# Nanobody substitutions against a helix-turn-helix protein

The target is a DNA-binding helix-turn-helix protein from Actinomycetes.

Target sequence: MSDTSEFEDRSSDWKTGTWPQKLWREAVGETIREARTERGDRLTDVAERAGVSTQYLSEIERGLKDPSSEVLHAVSGALDLTTREVTRRSSELIECATARLEVFLAA

Starting nanobody, numbered sequentially along the chain: QVQLVESGGGLVQPGGSLRLSCAASRSISGTLVVGWYRQAPGKERESVASHLFLSLTNYADSVKGRFTISRDNAKNTVYLQMNSLKPEDTAVYYCTTLDRGETSPSWGQGTQVTVSS

The two are predicted to dock like this:
């Protein structure tokens, strides 16, 4: 029935050894971007408060870089969030995304 | 509600290439799933390619290695690069998106792709 092997049959990119980490990295980035835009902050403002370059923050938001736990803590704090809350939102986003993909593929 | 407009379809010879474009009426940078479906005459509509988040892709077996989905969030546009086209690829191609708050996909009106000698 619906299971992990069904996903494997539909996409080789989804089942690579790097796929779960890539999805997580992208979800964390999107969570950070959403929190920043909800506050009305610019990339430069958050980057300065977090002690990272604007370029690096942009790459984090776009899911191109996997921030260290230290960087993630600093960026979260710059957004008035705990790392726990960023992690919670990111997990929720992954759950939503996978459910939406299932709806999309069944269409 | 997003409106999707496909373009780039047309008549092409076997072995040829086409690039389909899908312009979205609003930002797609946070859109969870974007993709392409196709429907040939007398056949059921089928998923061709999908893109989850920023870089995660899925392809129908019949198009793997020949078709590439991509998106440019700055331009609010989804693309389907179709190479090594075959007569069996003849169909109406639909752009599709599904966002966080939606319970069903948004669909474009379709663009005809015809592959024949």

Every structure and every effect on binding described here comes from computation, and none has been measured.

## Contacts across the CDR loops

Trial 1. What happens when the binder's Arg100, in CDR3, changes to Trp?

Prediction: The effect is negative. In the template (the best design so far), this arginine forms a salt bridge with target Glu34, packs against Leu93 and Cys96, and hydrogen bonds through its backbone to the target's own Arg100. Tryptophan cannot supply the charge, which may explain the loss, although the variant cannot be placed reliably on the target.

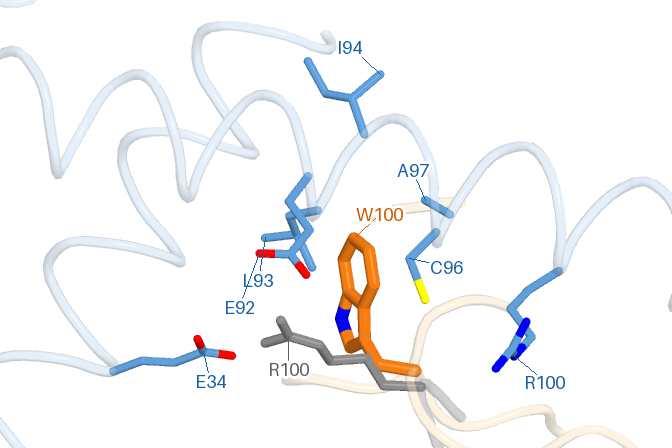
Binder Arg100 to Trp, laid onto the earlier design's pose near target Glu34, Leu93 and Cys96, with the old side chain gray, the new one orange and target residues blue. Each close-up shows one of several predicted models, with close polar atoms joined by dashes; only those that persist from model to model count as bonds in the text.

Trial 2. Does changing Ser29 to Ala in CDR1 make a difference?

Prediction: Predicted binding is essentially unchanged. Both side chains only graze target Glu30 and Arg33, so the hydroxyl seems to contribute little. Elsewhere, binder Ser55 loses its backbone hydrogen bond to target Glu26. The template keeps serine.

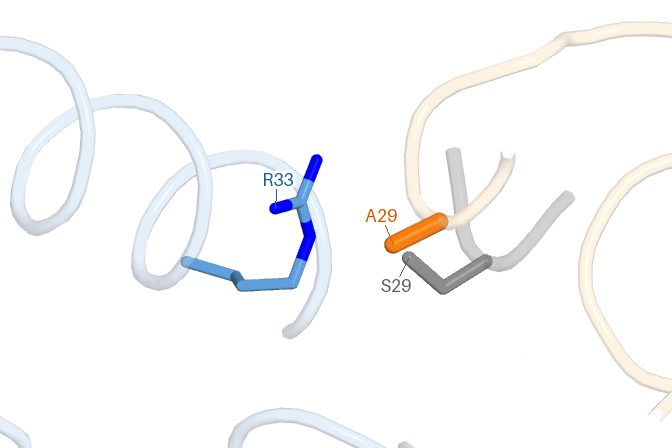
Binder Ser29 to Ala, beside target Arg33.

Trial 3. How does the design respond to Leu56 to Pro in CDR2 together with Asp99 to Glu in CDR3?

Prediction: The modelled interface deteriorates. Leu56 lies against target Trp19 and Leu23, while the backbone of Asp99 hydrogen bonds to target Arg100. Proline could shorten that nonpolar reach and constrain the loop, but the variant's pose is uncertain and neither substitution can be blamed alone.

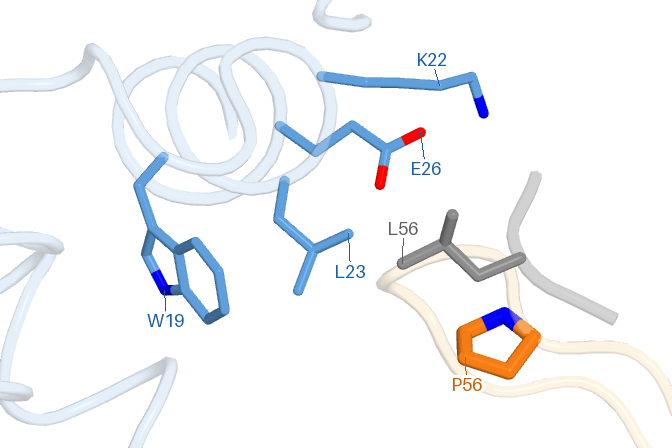
Binder Leu56 to Pro, near target Trp19, Lys22, Leu23 and Glu26.

Trial 4. What follows from pairing Phe53 to Asn in CDR2 with Arg100 to Lys in CDR3?

Prediction: The pair is expected to hurt. Phe53 nestles among target Leu23, Glu26, Ala27, Leu93 and Ala97, a largely nonpolar patch that probably suits a small amide poorly. Lysine keeps the charge that faces target Glu34 but offers fewer ways to hydrogen bond. No dependable pose emerges, and the two effects cannot be separated.

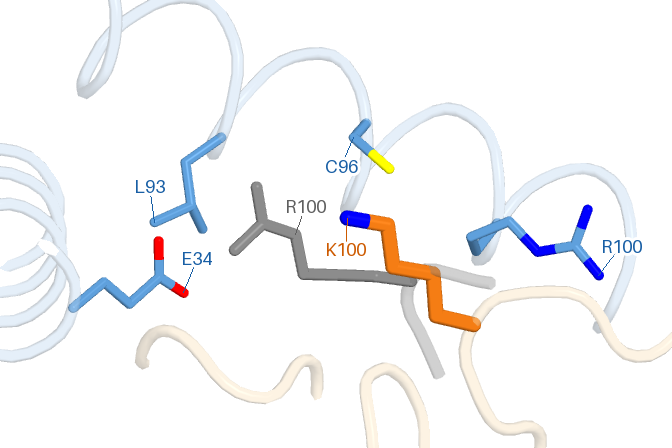
Binder Arg100 to Lys, with target Glu34, Leu93, Cys96 and Arg100.

Trial 5. What is the effect of Asp99 to Trp in CDR3?

Prediction: Predicted binding is reduced, and the variant's placement is unclear. Asp99 meets target Arg100 through its backbone, a contact tryptophan could in principle keep, so the contacts do not explain the result. A change in loop shape is one possibility.

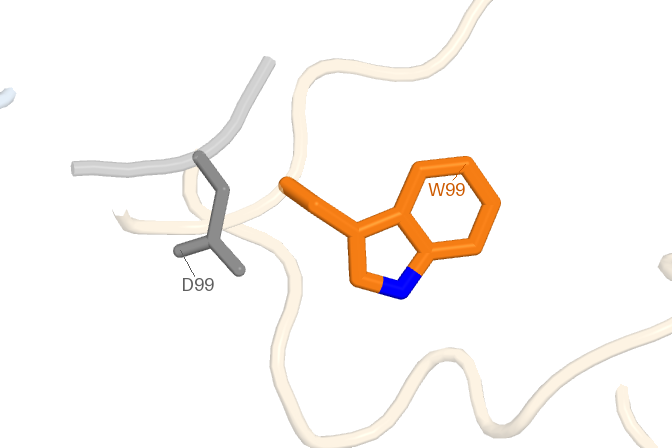
Binder Asp99 to Trp, with no target residue close enough to be drawn.

Trial 6. What if Thr96, at the base of CDR3, becomes Phe?

Prediction: The substitution has a negative effect. Thr96 packs against target Phe104, as do binder Val33, Tyr37, Ser50 and Leu98. Another ring may not fit in such crowded surroundings, though there is no trustworthy pose to confirm a clash.

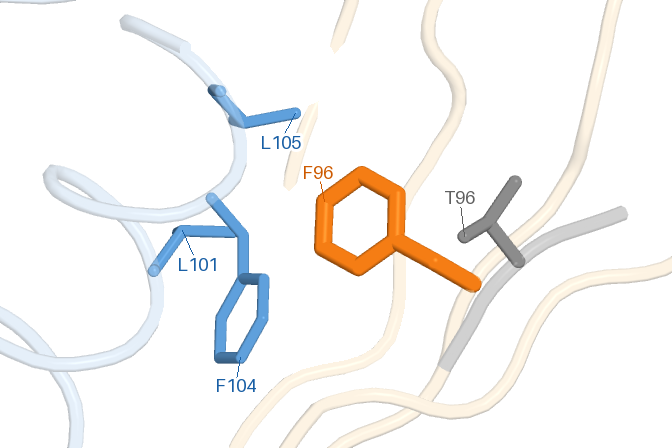
Binder Thr96 to Phe, near target Leu101, Phe104 and Leu105.

## CDR2 and the surface around target Glu26

Trial 7. How do Leu54 to Arg in CDR2 and Leu98 to Ile in CDR3 fare together?

Prediction: The modelled interface improves, and this variant becomes the template. Leu54 packs against target Glu26 and hydrogen bonds to it through the backbone. Arginine keeps both contacts and reaches further, forming a salt bridge with Glu30, hydrogen bonding to the backbone of Glu61 and packing against Arg62, although it also approaches the like charge of Arg33.

Ile98 touches target Arg100, Val103 and Phe104 just as leucine does. Elsewhere, binder Ser47 gains contact with target Phe104, Pro105 with Val103, and Ser55 a hydrogen bond to Lys22. The new salt bridge is a plausible source of the gain, but neither substitution is tested alone.

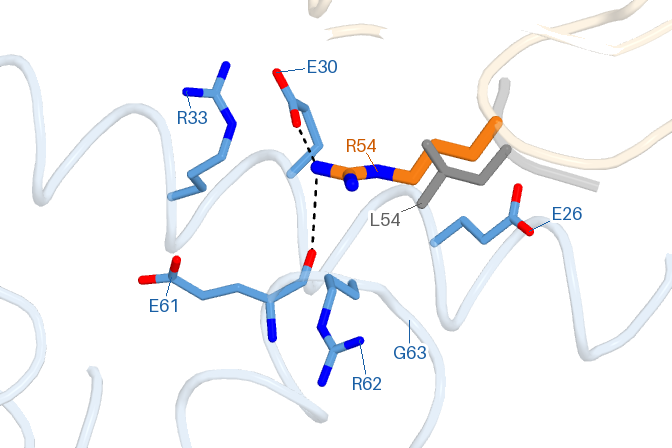
Binder Leu54 to Arg, among target Glu26, Glu30, Arg33, Glu61 and Arg62.

Trial 8. What does Phe53 to Gln do in CDR2?

Prediction: Predicted binding is sharply reduced. In the current template, the ring packs against target Leu23, Glu26, Ala27, Glu30 and Leu93. The glutamine variant has no reliable pose. Burying an amide against leucine and alanine is probably costly, since they offer little to replace its hydrogen bonds with water.

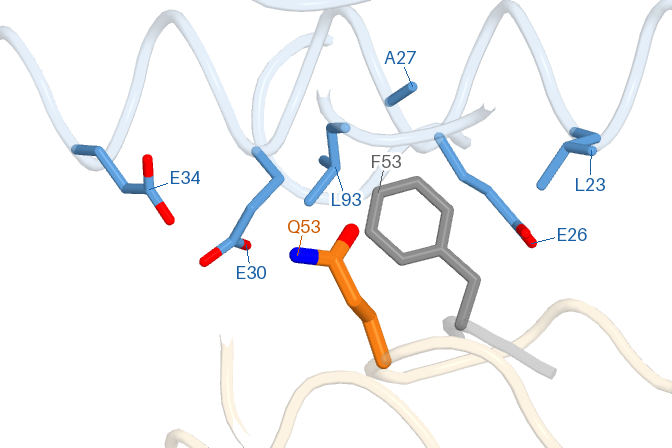
Binder Phe53 to Gln, near target Leu23, Glu26, Ala27, Glu30 and Leu93.

Trial 9. What happens when the charge is reversed by Arg54 to Glu?

Prediction: The reversal is expected to hurt. The salt bridge to target Glu30 and the hydrogen bonds to Glu26 and Glu61 disappear, leaving glutamate only skimming Glu26 and Arg62. Binder Ser55 also loses its bond to target Lys22, and Trp107 its contact with Ala107, though Phe53 regains Ala97. The target's glutamates seem to matter more here than its nearby arginines.

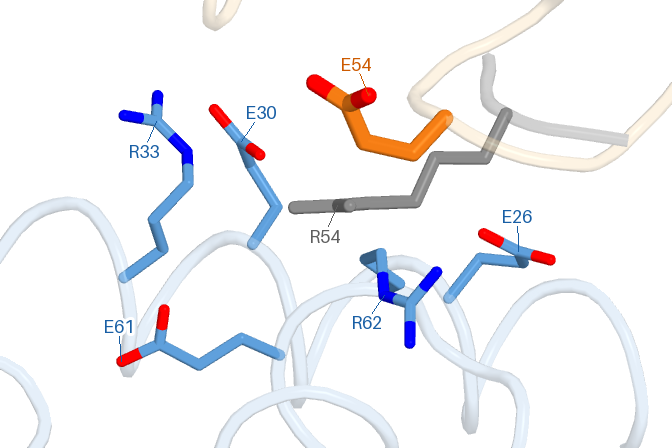
Binder Arg54 to Glu, with target Glu26, Glu30, Arg33 and Arg62.

Trial 10. How does CDR2 respond to Phe53 to Gly combined with Leu56 to Thr?

Prediction: The effect is strongly negative. Glycine removes the ring that rests between target Leu23 and Leu93, and threonine shortens the side chain now lying on Lys22 and Leu23. Lost nonpolar packing is a likely cause, but the pose is uncertain and each substitution's share is unknown.

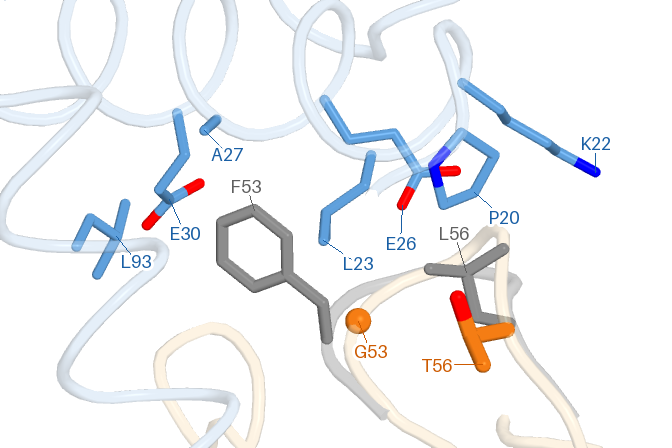
Binder Phe53 to Gly and Leu56 to Thr, laid onto the earlier design's pose near target Lys22, Leu23, Ala27 and Leu93.

## The surface around target Leu93 and Ala97

Trial 11. What comes of Leu32 to Tyr in CDR1 alongside Glu102 to Tyr in CDR3?

Prediction: The modelled interface deteriorates. Tyr32 keeps leucine's contacts with target Cys96, Ala97 and Arg100 and adds Leu93. Tyr102, however, loses the backbone hydrogen bond that Glu102 makes to target Arg100. Binder Arg54 also stops packing on target Glu26, and Trp107 on Ala107. The added contact apparently fails to offset these losses, though either substitution could be responsible.

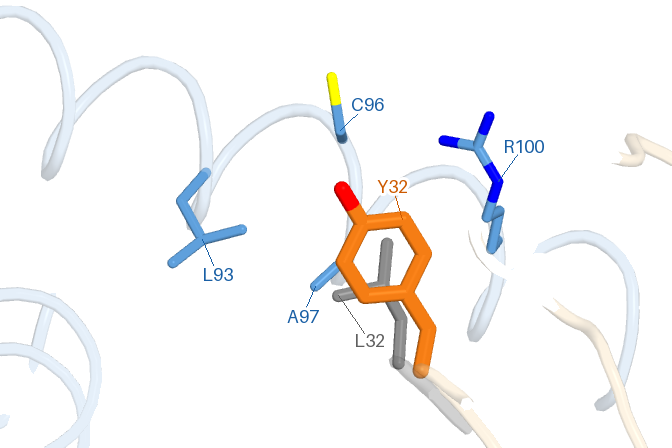
Binder Leu32 to Tyr, against target Leu93, Cys96, Ala97 and Arg100.

Trial 12. What is the result of Leu32 to Trp with Gly35 to Gln, both in CDR1?

Prediction: Predicted binding falls steeply, and the variant cannot be positioned with confidence. Leu32 already lies against the target helix at Cys96, Ala97 and Arg100, while Gly35 sits at the edge of contact with Phe104. Both substitutions add bulk, so either or both may hold the surfaces apart.

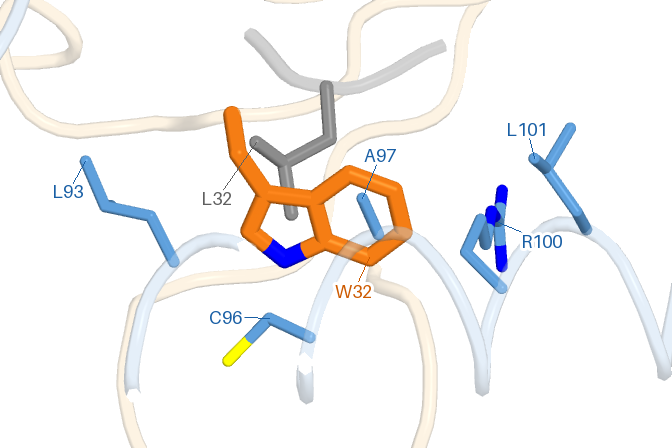
Binder Leu32 to Trp, near target Leu93, Cys96, Ala97, Arg100 and Leu101.

Trial 13. What does the added hydroxyl of Phe53 to Tyr do?

Prediction: It is expected to hurt badly. Tyrosine retains the ring that packs among target Leu23, Ala27 and Leu93, yet yields no dependable pose. The site may lack room for the hydroxyl or a partner to bond with it, consistent with glutamine's poor showing here.

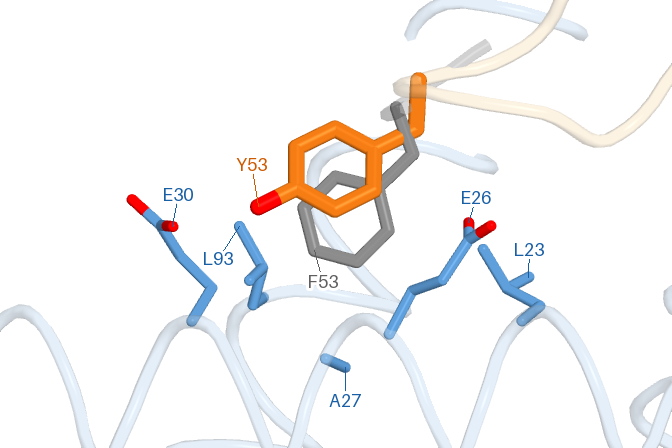
Binder Phe53 to Tyr, near target Leu23, Glu26, Ala27 and Leu93.

Trial 14. How does Phe53 to Met compare with the template?

Prediction: The effect is positive, and Met53 is carried forward. Methionine keeps the contacts with target Leu23, Glu26, Ala27 and Leu93, and trades Glu30 for Ala97. Binder Asn58 gains a hydrogen bond to target Ser12, while Arg54 and Ser55 lose theirs to Glu61 and Lys22, respectively. Taken with the other variants at position 53, this suggests a site that needs nonpolar bulk and is filled more easily by a flexible chain than by a ring.

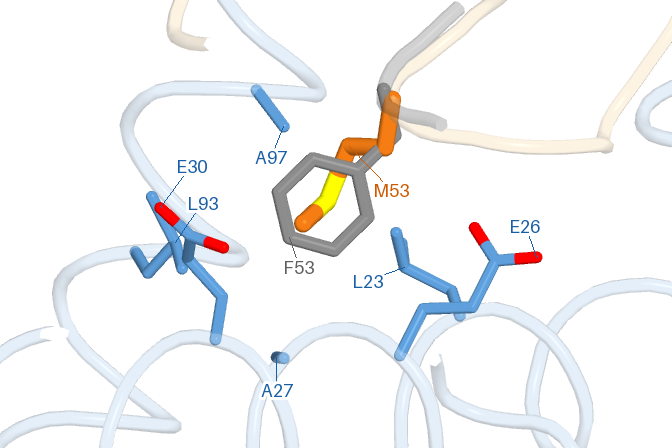
Binder Phe53 to Met, among target Leu23, Glu26, Ala27, Leu93 and Ala97.

## Around target Val103 and Phe104

Trial 15. What happens when Pro105 in CDR3 becomes Trp?

Prediction: Predicted binding stays about level, so the template keeps proline. Tryptophan extends proline's contact with target Val103 to Arg100 and Phe104, and binder Leu52 picks up target Leu23. Meanwhile, Met53 loses target Glu26, and Asn58 loses Ser12 and Trp14. The gains and losses may simply cancel.

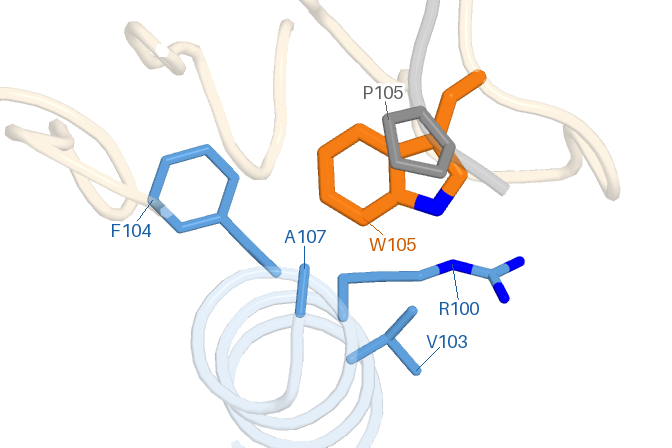
Binder Pro105 to Trp, beside target Arg100, Val103 and Phe104.

Trial 16. What is the effect of Gly35 to Ile in CDR1?

Prediction: The modelled interface deteriorates markedly. Where glycine scarcely reaches target Phe104, isoleucine packs against Leu101, Phe104 and Leu105. But the binder shifts: its Val33 and Tyr37 stop packing on Phe104, and Leu32 on target Arg100. Glycine probably leaves space that Phe104 needs, which would also fit the result of the pair containing Gln35.

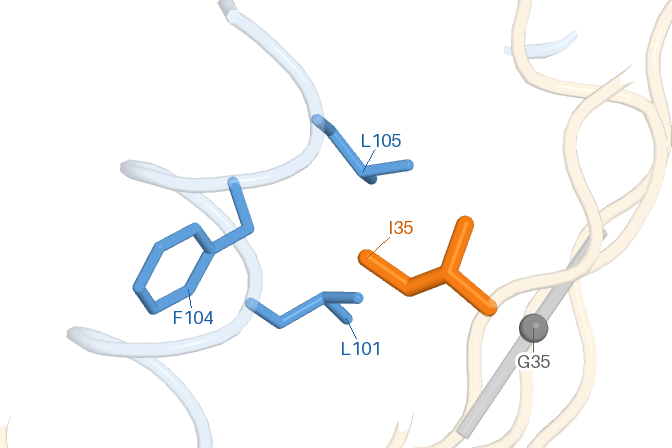
Binder Gly35 to Ile, with target Leu101, Phe104 and Leu105.

Trial 17. How do Ser104 to Glu and Pro105 to Leu act together in CDR3?

Prediction: Predicted binding is improved, and both substitutions enter the template. Leu105 keeps proline's contact with target Val103 and adds Phe104, a good nonpolar match. Ser104 only brushes Val103, and Glu104 makes no consistent target contact. Binder Arg100 gains packing on target Cys96, while Arg54 loses packing on Glu26, Ile98 loses Phe104, and Asn58 loses its bond to Ser12. Leucine may drive the gain, but tryptophan also reaches Phe104 without benefit, and an indirect role for Glu104 remains possible.

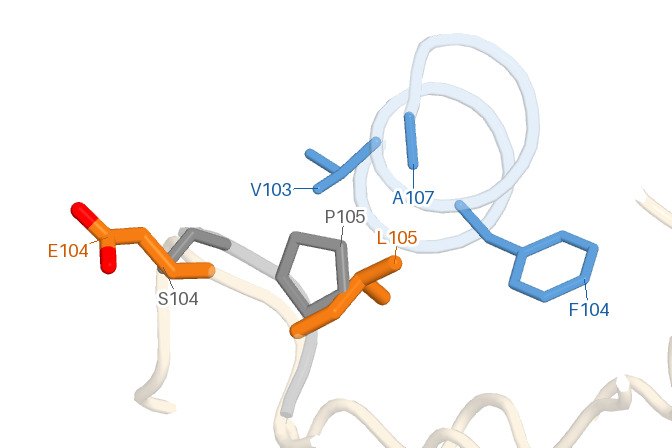
Binder Pro105 to Leu and Ser104 to Glu, near target Val103, Phe104 and Ala107.

## The resulting interface

The best design overall carries Phe53 to Met, Leu54 to Arg, Leu98 to Ile, Ser104 to Glu and Pro105 to Leu. Its predicted binding is far better than the starting nanobody's, and its modelled interface is moderately confident.

Final sequence: QVQLVESGGGLVQPGGSLRLSCAASRSISGTLVVGWYRQAPGKERESVASHLMRSLTNYADSVKGRFTISRDNAKNTVYLQMNSLKPEDTAVYYCTTIDRGETELSWGQGTQVTVSS

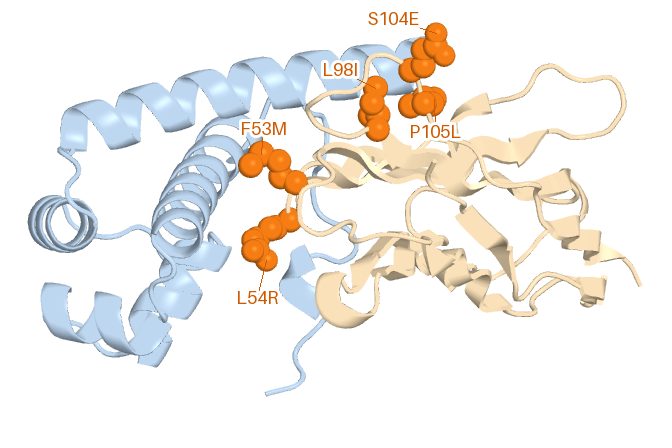
The whole final complex, with the target pale blue, the binder pale orange and side chains that differ from the start shown as orange spheres.

## What this target wants from a binder

The predictions favor closely fitted nonpolar side chains along the target's helices. Binder position 53 does best with methionine, against target Ala27, Leu93 and Ala97. Leucines at 32, 52 and 56 cover neighboring surface, while Val33, Tyr37, Ile98 and Leu105 gather around target Val103 and Phe104.

Around this core, the models favor arginine at binder positions 54 and 100, facing target Glu30 and Glu34. They also retain hydrogen bonds from Ser55 to target Glu26, and from the CDR3 backbone to target Arg100.

The predictions argue against a polar group at binder position 53, a negative charge at 54, tryptophan at 99 or 100, and added bulk at 35 or 96. A larger side chain can make more contacts and still be expected to hurt if it displaces the packing around it.